# A nanobody against a bacterial HD domain-containing protein

The binder covered a patch of a bacterial HD domain-containing protein made of a short strand, nearby loops and parts of helices. This surface mixed charged and polar side chains with exposed backbone and some hydrophobic spots.

Target sequence: MTLERAIAIAAEAHAGQKDRAGAPYILHPIRLMIQMDSENAMMAAVLHDVVENSVWTLDDLRKEGFSNEVLNAVDSLTHRDKEGEDYWDYIQRTKSDPIAIKVKLADLEDNLNPDRLNEVTEKDEKRFDRYRKAQEMLL

Starting nanobody: QVQLVESGGGLVQAGGSLRLSCAASGFTVSEIQMAWYRQAPGKEREWVAAISGLIGTTKYADSVKGRFTISRDNAKNTVYLQMNSLKPEDTAVYYCYVFNAGGYWGQGTQVTVSA

Predicted starting complex, target first:
Amino acid sequence: MTLERAIAIAAEAHAGQKDRAGAPYILHPIRLMIQMDSENAMMAAVLHDVVENSVWTLDDLRKEGFSNEVLNAVDSLTHRDKEGEDYWDYIQRTKSDPIAIKVKLADLEDNLNPDRLNEVTEKDEKRFDRYRKAQEMLL
Amino acid sequence: QVQLVESGGGLVQAGGSLRLSCAASGFTVSEIQMAWYRQAPGKEREWVAAISGLIGTTKYADSVKGRFTISRDNAKNTVYLQMNSLKPEDTAVYYCYVFNAGGYWGQGTQVTVSA
């Protein structure tokens, strides 16, 4: 299974999606991917929100032929918010996978960049506080 | 400004059919993935069907495959769920969902299937 295929899946899954600043959402997983130091970590980073933010499932990714190392990292990085998973339980799960923790730290740093927002609201500040606490748990 | 308005729910006898509609505003339904979820009393919300934004590929949960069809009408900016061969187990509040930043739910429409 190739990095190019992982990028293609992410691009398809995130088509039309925008981040909180109105930019194409696909740019976020691409920025994370570029920061990783192995091909498996790059695949996990670019795919990290595919299951969470699209109709793709872990079983769909398994059928594509991604390694267990990549699949386990993506599983650890998938917050099951729609199913009611507690955010802190989710962060605790990411600590157990060495690829997931690297990707999640990069994810949190990217999400904490206020330069992508026109204005920082009170909701944004509360979200940033949660992200900073998550960083502390993972460092 | 994203808004999702579901309609078409109601009471139907087992074996019957219903068509649910999800009228969307604030985005274009052909550009982004959308899905139907449902929640029965006392159960967690579960995924039912989805349609990809770019290609229009459809996917279904095993429990509804062959009975339900998701489709869209791009001119009306609307997504549909055609539900055939309904069973009492399909009784739930049905929610339209769009995979936009943070996600957005409609208010839901009740479907009740009587024996």
């Amino acid at each position: 299974m190739t990095l190019e295929r992982a990028i293609a899946i992410a691009a398809e899954a995130h088509a039309g999606q925008k981040d909180r600043a109105g930019a194409p959402y696909i740019l976020h997983p691409i920025r994370l991917m570029i920061q990783m130091d192995s091909e498996n970590a790059m695949m996990a980073a670019v795919l990290h929100d595919v299951v969470e933010n699209s109709v793709w499932t872990l079983d769909d990714l398994r059928k594509e032929g991604f390694s267990n190392e990549v699949l386990n990292a993506v599983d650890s990085l998938t917050h099951r918010d729609k199913e009611g998973e507690d955010y802190w339980d989710y962060i605790q799960r990411t600590k157990s996978d060495p690829i997931a923790i690297k990707v999640k730290l990069a994810d949190l740093e990217d999400n904490l960049n206020p330069d992508r927002l026109n204005e920082v609201t009170e909701k944004d500040e509360k979200r940033f506080d949660r992200y900073r606490k998550a960083q502390e748990m993972l460092l | 400004q994203v808004q999702l308005v579901e309609s078409g729910g109601g009471l139907v006898q087992a074996g019957g059919s219903l068509r649910l509609s999800c009228a969307a505003s604030g985005f274009t339904v052909s550009e982004i993935q959308m899905a139907w979820y449902r929640q029965a009393p006392g159960k967690e919300r579960e995924w039912v069907a989805a349609i990809s934004g770019l290609i229009g590929t459809t996917k279904y949960a095993d429990s509804v495959k062959g009975r339900f069809t998701i489709s869209r009408d791009n001119a009306k900016n609307t997504v549909y769920l055609q539900m055939n061969s309904l069973k009492p187990e399909d009784t739930a509040v049905y929610y339209c969902y769009v995979f936009n930043a943070g996600g957005y739910w409609g208010q839901g429409t009740q479907v009740t299937v009587s024996a």

Numbering runs sequentially along each chain, not by an antibody scheme. All structures and effects on binding were computed, not measured. Each variant was compared with its parent, the best design up to that point, and every swap was in the binder.

## Lys59 to Ala, Tyr97 to Arg, Phe99 to Lys and Ala101 to His

These swaps left a weaker predicted binder, with no reliable pose. In the parent, CDR2's Lys59 formed a salt bridge with target Asp60. In CDR3, Tyr97 lay against target Lys82, Phe99 met target Gln17 and Asn53 through Val55, and Ala101 grazed the strand. No single swap could be blamed.

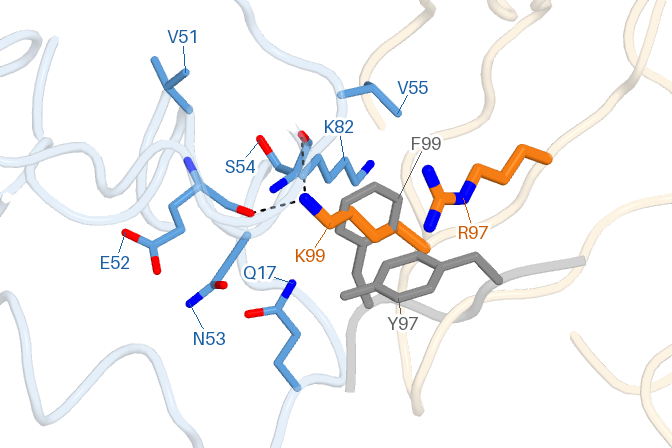
Phe99 to Lys and Tyr97 to Arg near target Gln17, Asn53 and Lys82, with old side chains gray, new ones orange and target residues blue. These views use one predicted model apiece and draw its polar contacts as dashes; the discussion ignores those that don't recur across predictions.

## Tyr97 to Asn

Asn97 alone came out behind the parent in the prediction, without a settled pose. A small amide probably could not replace the ring's broad contact with target Lys82.

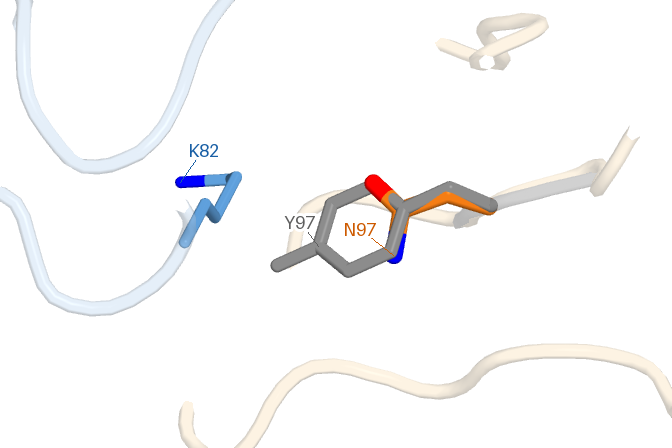
Tyr97 to Asn beside target Lys82, laid onto the parent's pose.

## Tyr97 to Glu

Glu97 was predicted to reduce affinity, and its placement was uncertain. Although glutamate could pair with target Lys82, the result suggested that covering the lysine's hydrocarbon stem mattered more.

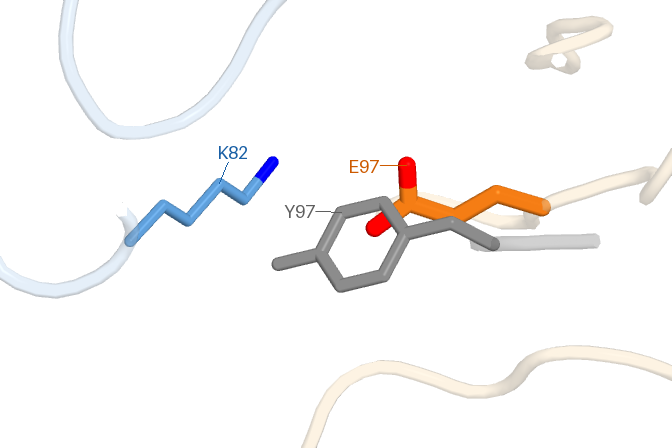
Tyr97 to Glu beside target Lys82.

## Ile32 to Val, Gln33 to Glu, Ala35 to Leu and Asn100 to Tyr

Together these gave a stronger predicted binder, which became the parent. In CDR1, Val32 still lay against target Gly16 and Gln17, Glu33 kept the hydrogen bond to target Val55's backbone, and Leu35 newly reached Val55. Tyr100 rested on target Lys18, bonding backbone to backbone. Binder Phe99 traded target Ser54 and Val55 for packing against Gln17 and Tyr25. The credit belonged to the set.

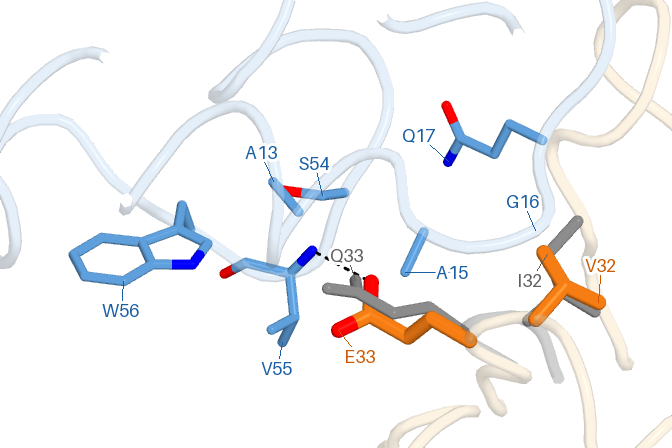
Gln33 to Glu and Ile32 to Val near target Gly16, Gln17, Ser54 and Val55.

## Glu33 to Phe

Phe33 fell behind the parent in the model. It touched target Ala13, Ser54 and Val55, but its ring could not hydrogen-bond to Val55's backbone, a plausible cost. Binder Trp47 also lost contact with Val55.

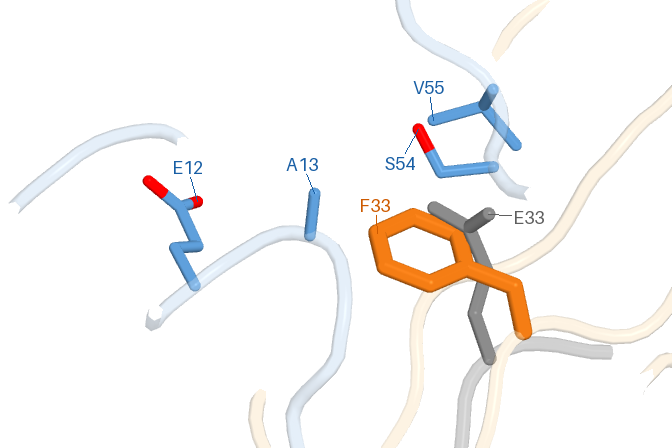
Glu33 to Phe near target Ala13, Ser54 and Val55.

## Gly103 to Lys

Lys103 was predicted to enhance affinity and was carried forward. Glycine had made no steady contact from this CDR3 position, whereas the long, positive lysine formed salt bridges with target Glu52 and Asp81. These apparently outweighed the loss of binder Lys59's bridge to target Asp60.

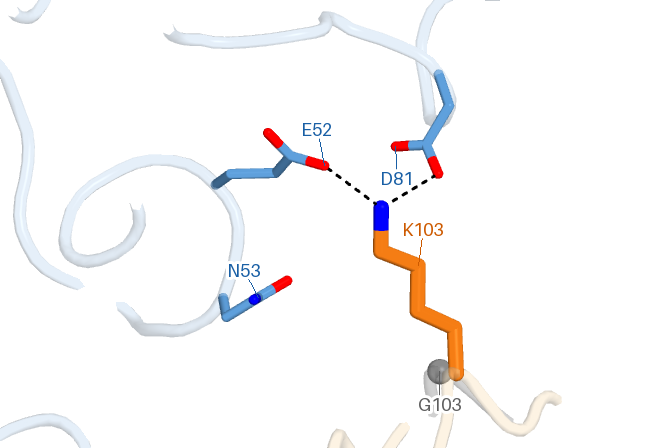
Gly103 to Lys near target Glu52 and Asp81.

## Glu31 to Met, Leu35 to Lys, Phe99 to Tyr and Ala101 to Ile

This combination made a far weaker predicted binder, with no dependable pose. Glu31 and Ala101 had only brushed the target, while Leu35 had met target Val55 and Phe99 had sat against Gln17, Tyr25 and Asn53. A charge beside the valine or crowding along the strand could have contributed.

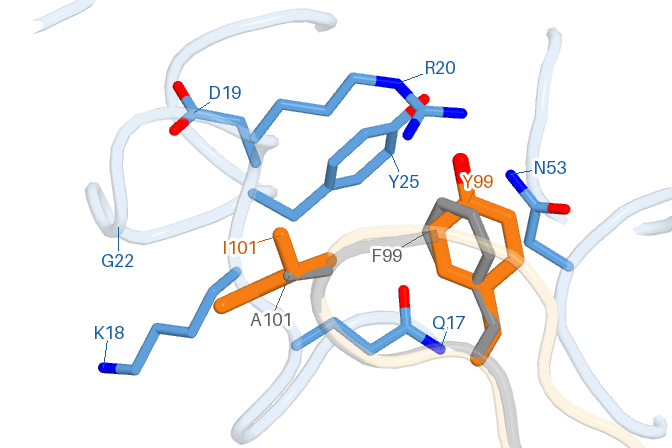
Phe99 to Tyr and Ala101 to Ile near target Lys18, Tyr25 and Asn53, laid onto the parent's pose.

## Glu33 to Gln

Restoring Gln33 put the variant behind the parent in the prediction. It kept the same contacts with target Ser54 and Val55, and binder Lys59 regained target Asp60, so the contacts did not explain the preference for glutamate.

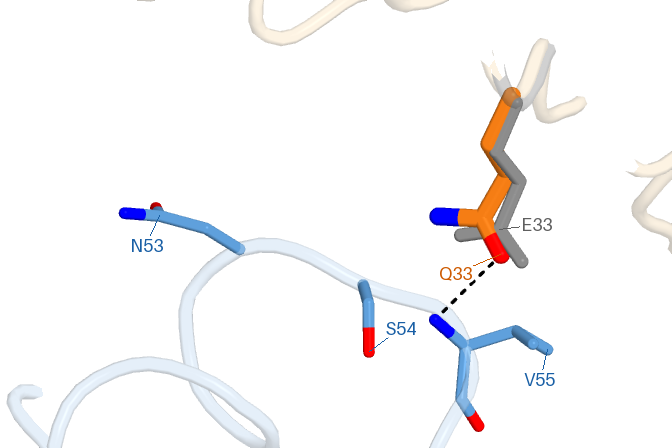
Glu33 to Gln near target Ser54 and Val55.

## Thr57 to Ser, Phe99 to Tyr and Lys103 to Arg

The predicted effect was a large loss of affinity. Position 57 in CDR2 made no steady contact before or after, Tyr99 kept phenylalanine's partners, and Arg103 still bridged target Glu52 and Asp81. A poorly accommodated hydroxyl on Tyr99 was one possibility, but the contacts showed no clear cause.

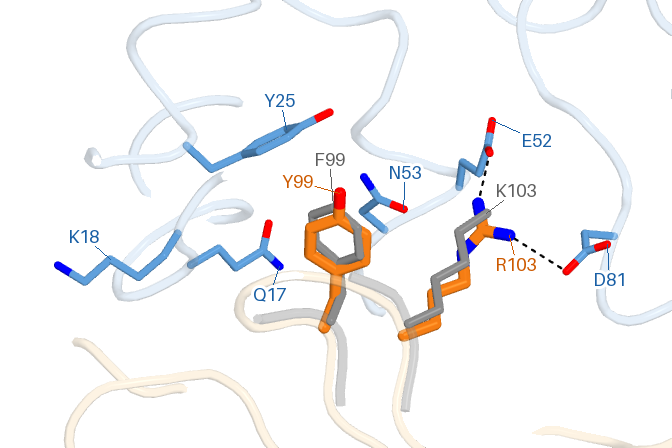
Lys103 to Arg and Phe99 to Tyr near target Tyr25, Glu52 and Asp81.

## Phe99 to Ser

Swapping in Ser99 left a much weaker predicted binder that the model could not place reliably. Serine was probably too small to fill the ring's space among target Gln17, Tyr25 and Asn53.

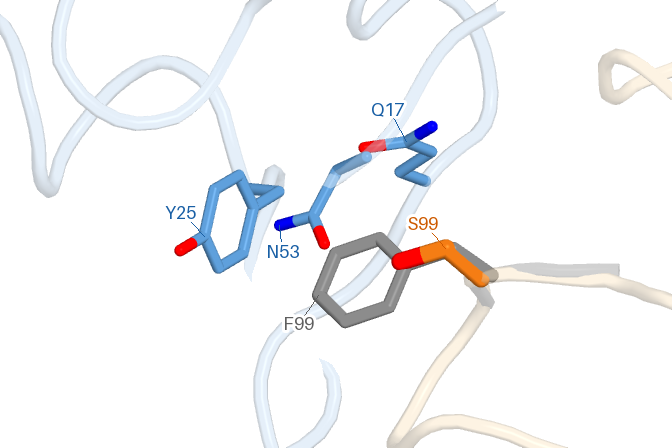
Phe99 to Ser near target Gln17, Tyr25 and Asn53.

## Leu35 to Val, Tyr97 to Thr, Phe99 to Leu and Gly102 to Thr

This variant came out far behind the parent computationally, with no trustworthy pose. It shortened the side chain facing target Val55, removed the rings against target Lys82 and Tyr25, and enlarged a glycine that had grazed the target. Losing both rings was a likely contributor.

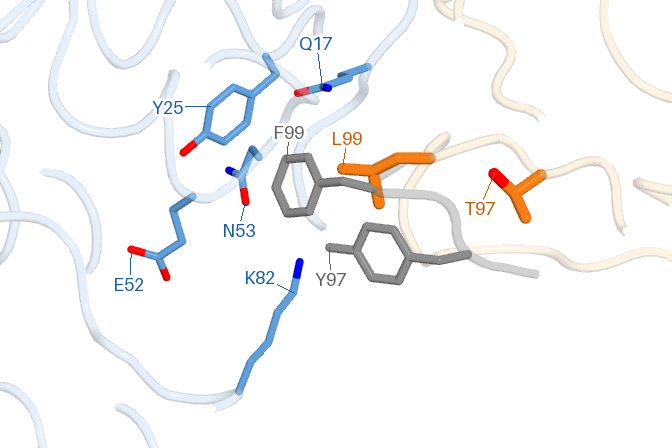
Phe99 to Leu and Tyr97 to Thr near target Tyr25, Asn53 and Lys82.

## Leu35 to Ala, Gly53 to Ala, Phe99 to Tyr and Lys103 to Arg

These swaps were predicted to reduce affinity sharply. Ala35 hardly reached target Val55, and CDR2's new Ala53 only grazed target Ala15. Tyr99 kept the ring's contacts, while Arg103 held target Glu52 and bonded to Asn53 but lost Asp81. Every variant carrying Tyr99 had fared badly, though always alongside other swaps.

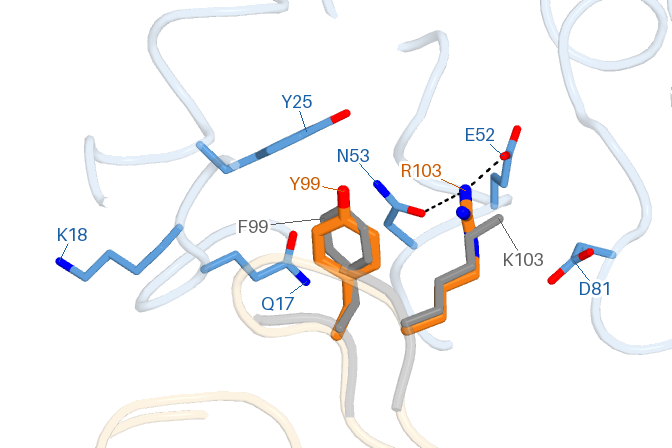
Phe99 to Tyr and Lys103 to Arg near target Tyr25, Glu52, Asn53 and Asp81.

## Leu35 to Pro, Tyr97 to Trp and Tyr100 to Gln

This trio yielded a stronger predicted binder and became the parent. Pro35 still touched target Val55, and the larger ring of Trp97 reached target Asn53 and Ser54 as well as Lys82. Gln100 hydrogen-bonded to the backbone of target Gly16 and Lys18, and binder Ala101 gained a backbone bond to Lys18. Wider packing and added bonding may both have helped.

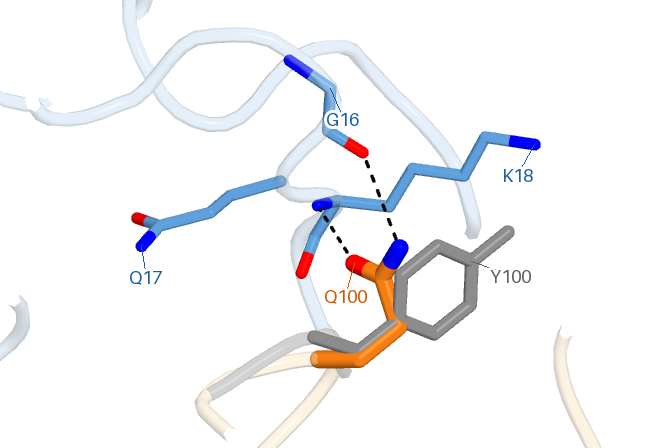
Tyr100 to Gln near target Gly16, Gln17 and Lys18.

## Pro35 to Leu

Restoring Leu35 moved the variant ahead in the prediction, making it the parent. Leucine itself only brushed target Ser54 and Val55, but binder Ala50 and Lys59 regained Val55, and binder Glu44 no longer sat near the like-charged target Glu83. The benefit was probably indirect, perhaps because proline had strained the nanobody's backbone.

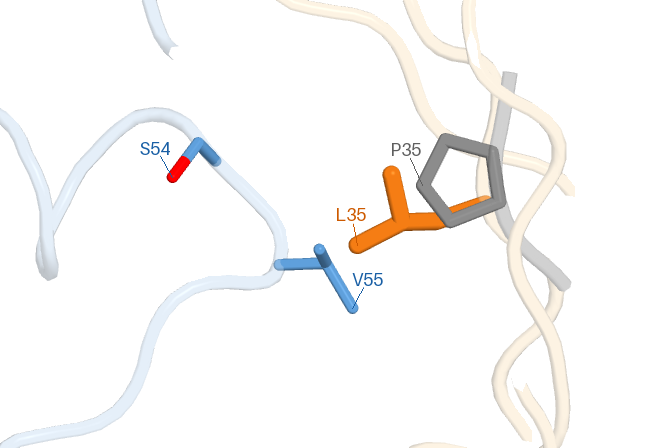
Pro35 to Leu near target Ser54 and Val55.

## Glu31 to Leu, Phe99 to Val and Lys103 to Asn

The model marked this set as strongly affinity-reducing. Position 31 remained peripheral, Val99 no longer reached target Tyr25, and neutral Asn103 lost the salt bridges to target Glu52 and Asp81. Either loss could have mattered.

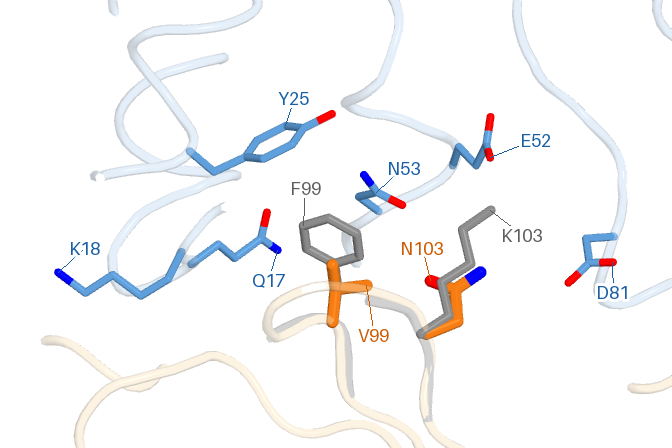
Phe99 to Val and Lys103 to Asn near target Tyr25, Glu52 and Asp81.

## Ala101 to Ile

Ile101 alone made a far weaker predicted binder, without a credible pose. Alanine had bonded backbone to backbone with target Lys18, and a bulky, branched side chain may have prevented that close approach.

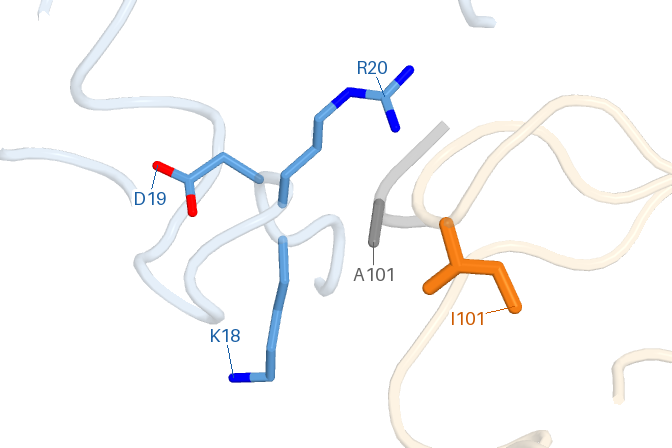
Ala101 to Ile near target Lys18, Asp19 and Arg20.

## Leu35 to Arg, Gln100 to Asn and Ala101 to Arg

This variant trailed the parent by a wide computed margin and had no reliable pose. It put a charge near target Val55, shortened the amide that had reached target Gly16, and added bulk and positive charge beside target Lys18 and Arg20. Their effects could not be separated.

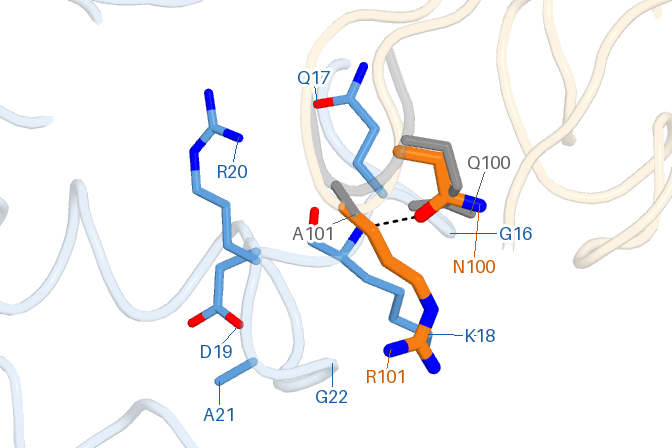
Gln100 to Asn and Ala101 to Arg near target Gly16, Lys18 and Arg20.

## Leu35 to Ala, Trp97 to Tyr and Gln100 to Asp

A steep drop in affinity was predicted, with the pose left uncertain. All three side chains shrank, including the ring spanning target Asn53 and Lys82. Aspartate also lacked glutamine's hydrogen-bond donor, which might have undone bonding to the target backbone around Gly16 and Lys18.

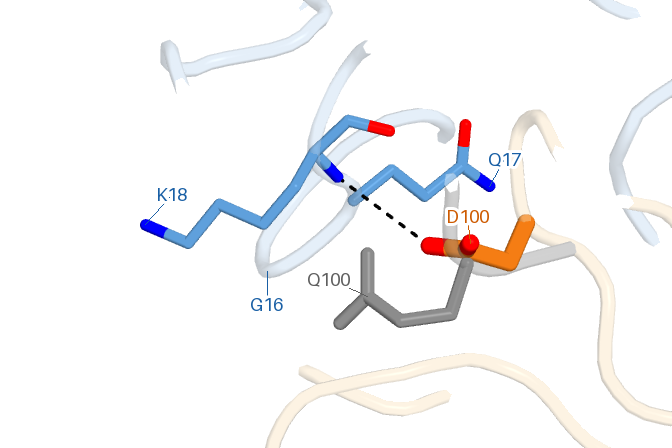
Gln100 to Asp near target Gly16, Gln17 and Lys18.

## The resulting design

The best design was the Pro35 to Leu variant, which carried Val32, Glu33, Leu35, Trp97, Gln100 and Lys103 relative to the start. It was predicted to bind far better than the starting nanobody, with a confidently modelled interface.

Final sequence: QVQLVESGGGLVQAGGSLRLSCAASGFTVSEVEMLWYRQAPGKEREWVAAISGLIGTTKYADSVKGRFTISRDNAKNTVYLQMNSLKPEDTAVYYCWVFQAGKYWGQGTQVTVSA

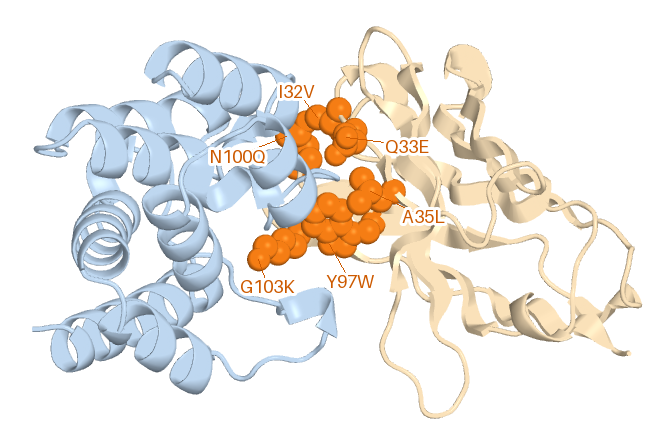
The final complex, with the target pale blue, the binder pale orange and side chains that differ from the start as orange spheres.

## What this target wanted from a binder

The predictions favored an interface built mainly on CDR3. Phe99 suited the space among target Gln17, Tyr25 and Asn53, and an aromatic ring at 97 covered target Lys82, supported by framework Tyr37 and Trp105. Lys103 paired with target Glu52 and Asp81. Along the target's strand, a small Ala101 was preferred beside Gln100, although Gln100, like Trp97, arrived only in a group of swaps.

Around target Val55, the predictions favored Glu33 bonding to the backbone and leucine over proline at 35, with binder Trp47, Ala50 and Lys59 packing against the valine. They argued against small polar or acidic replacements for the rings at 97 and 99, phenylalanine at 33 and bulk at 101. Tyrosine at 99 and arginine at 103 also looked unpromising, but neither was tried alone.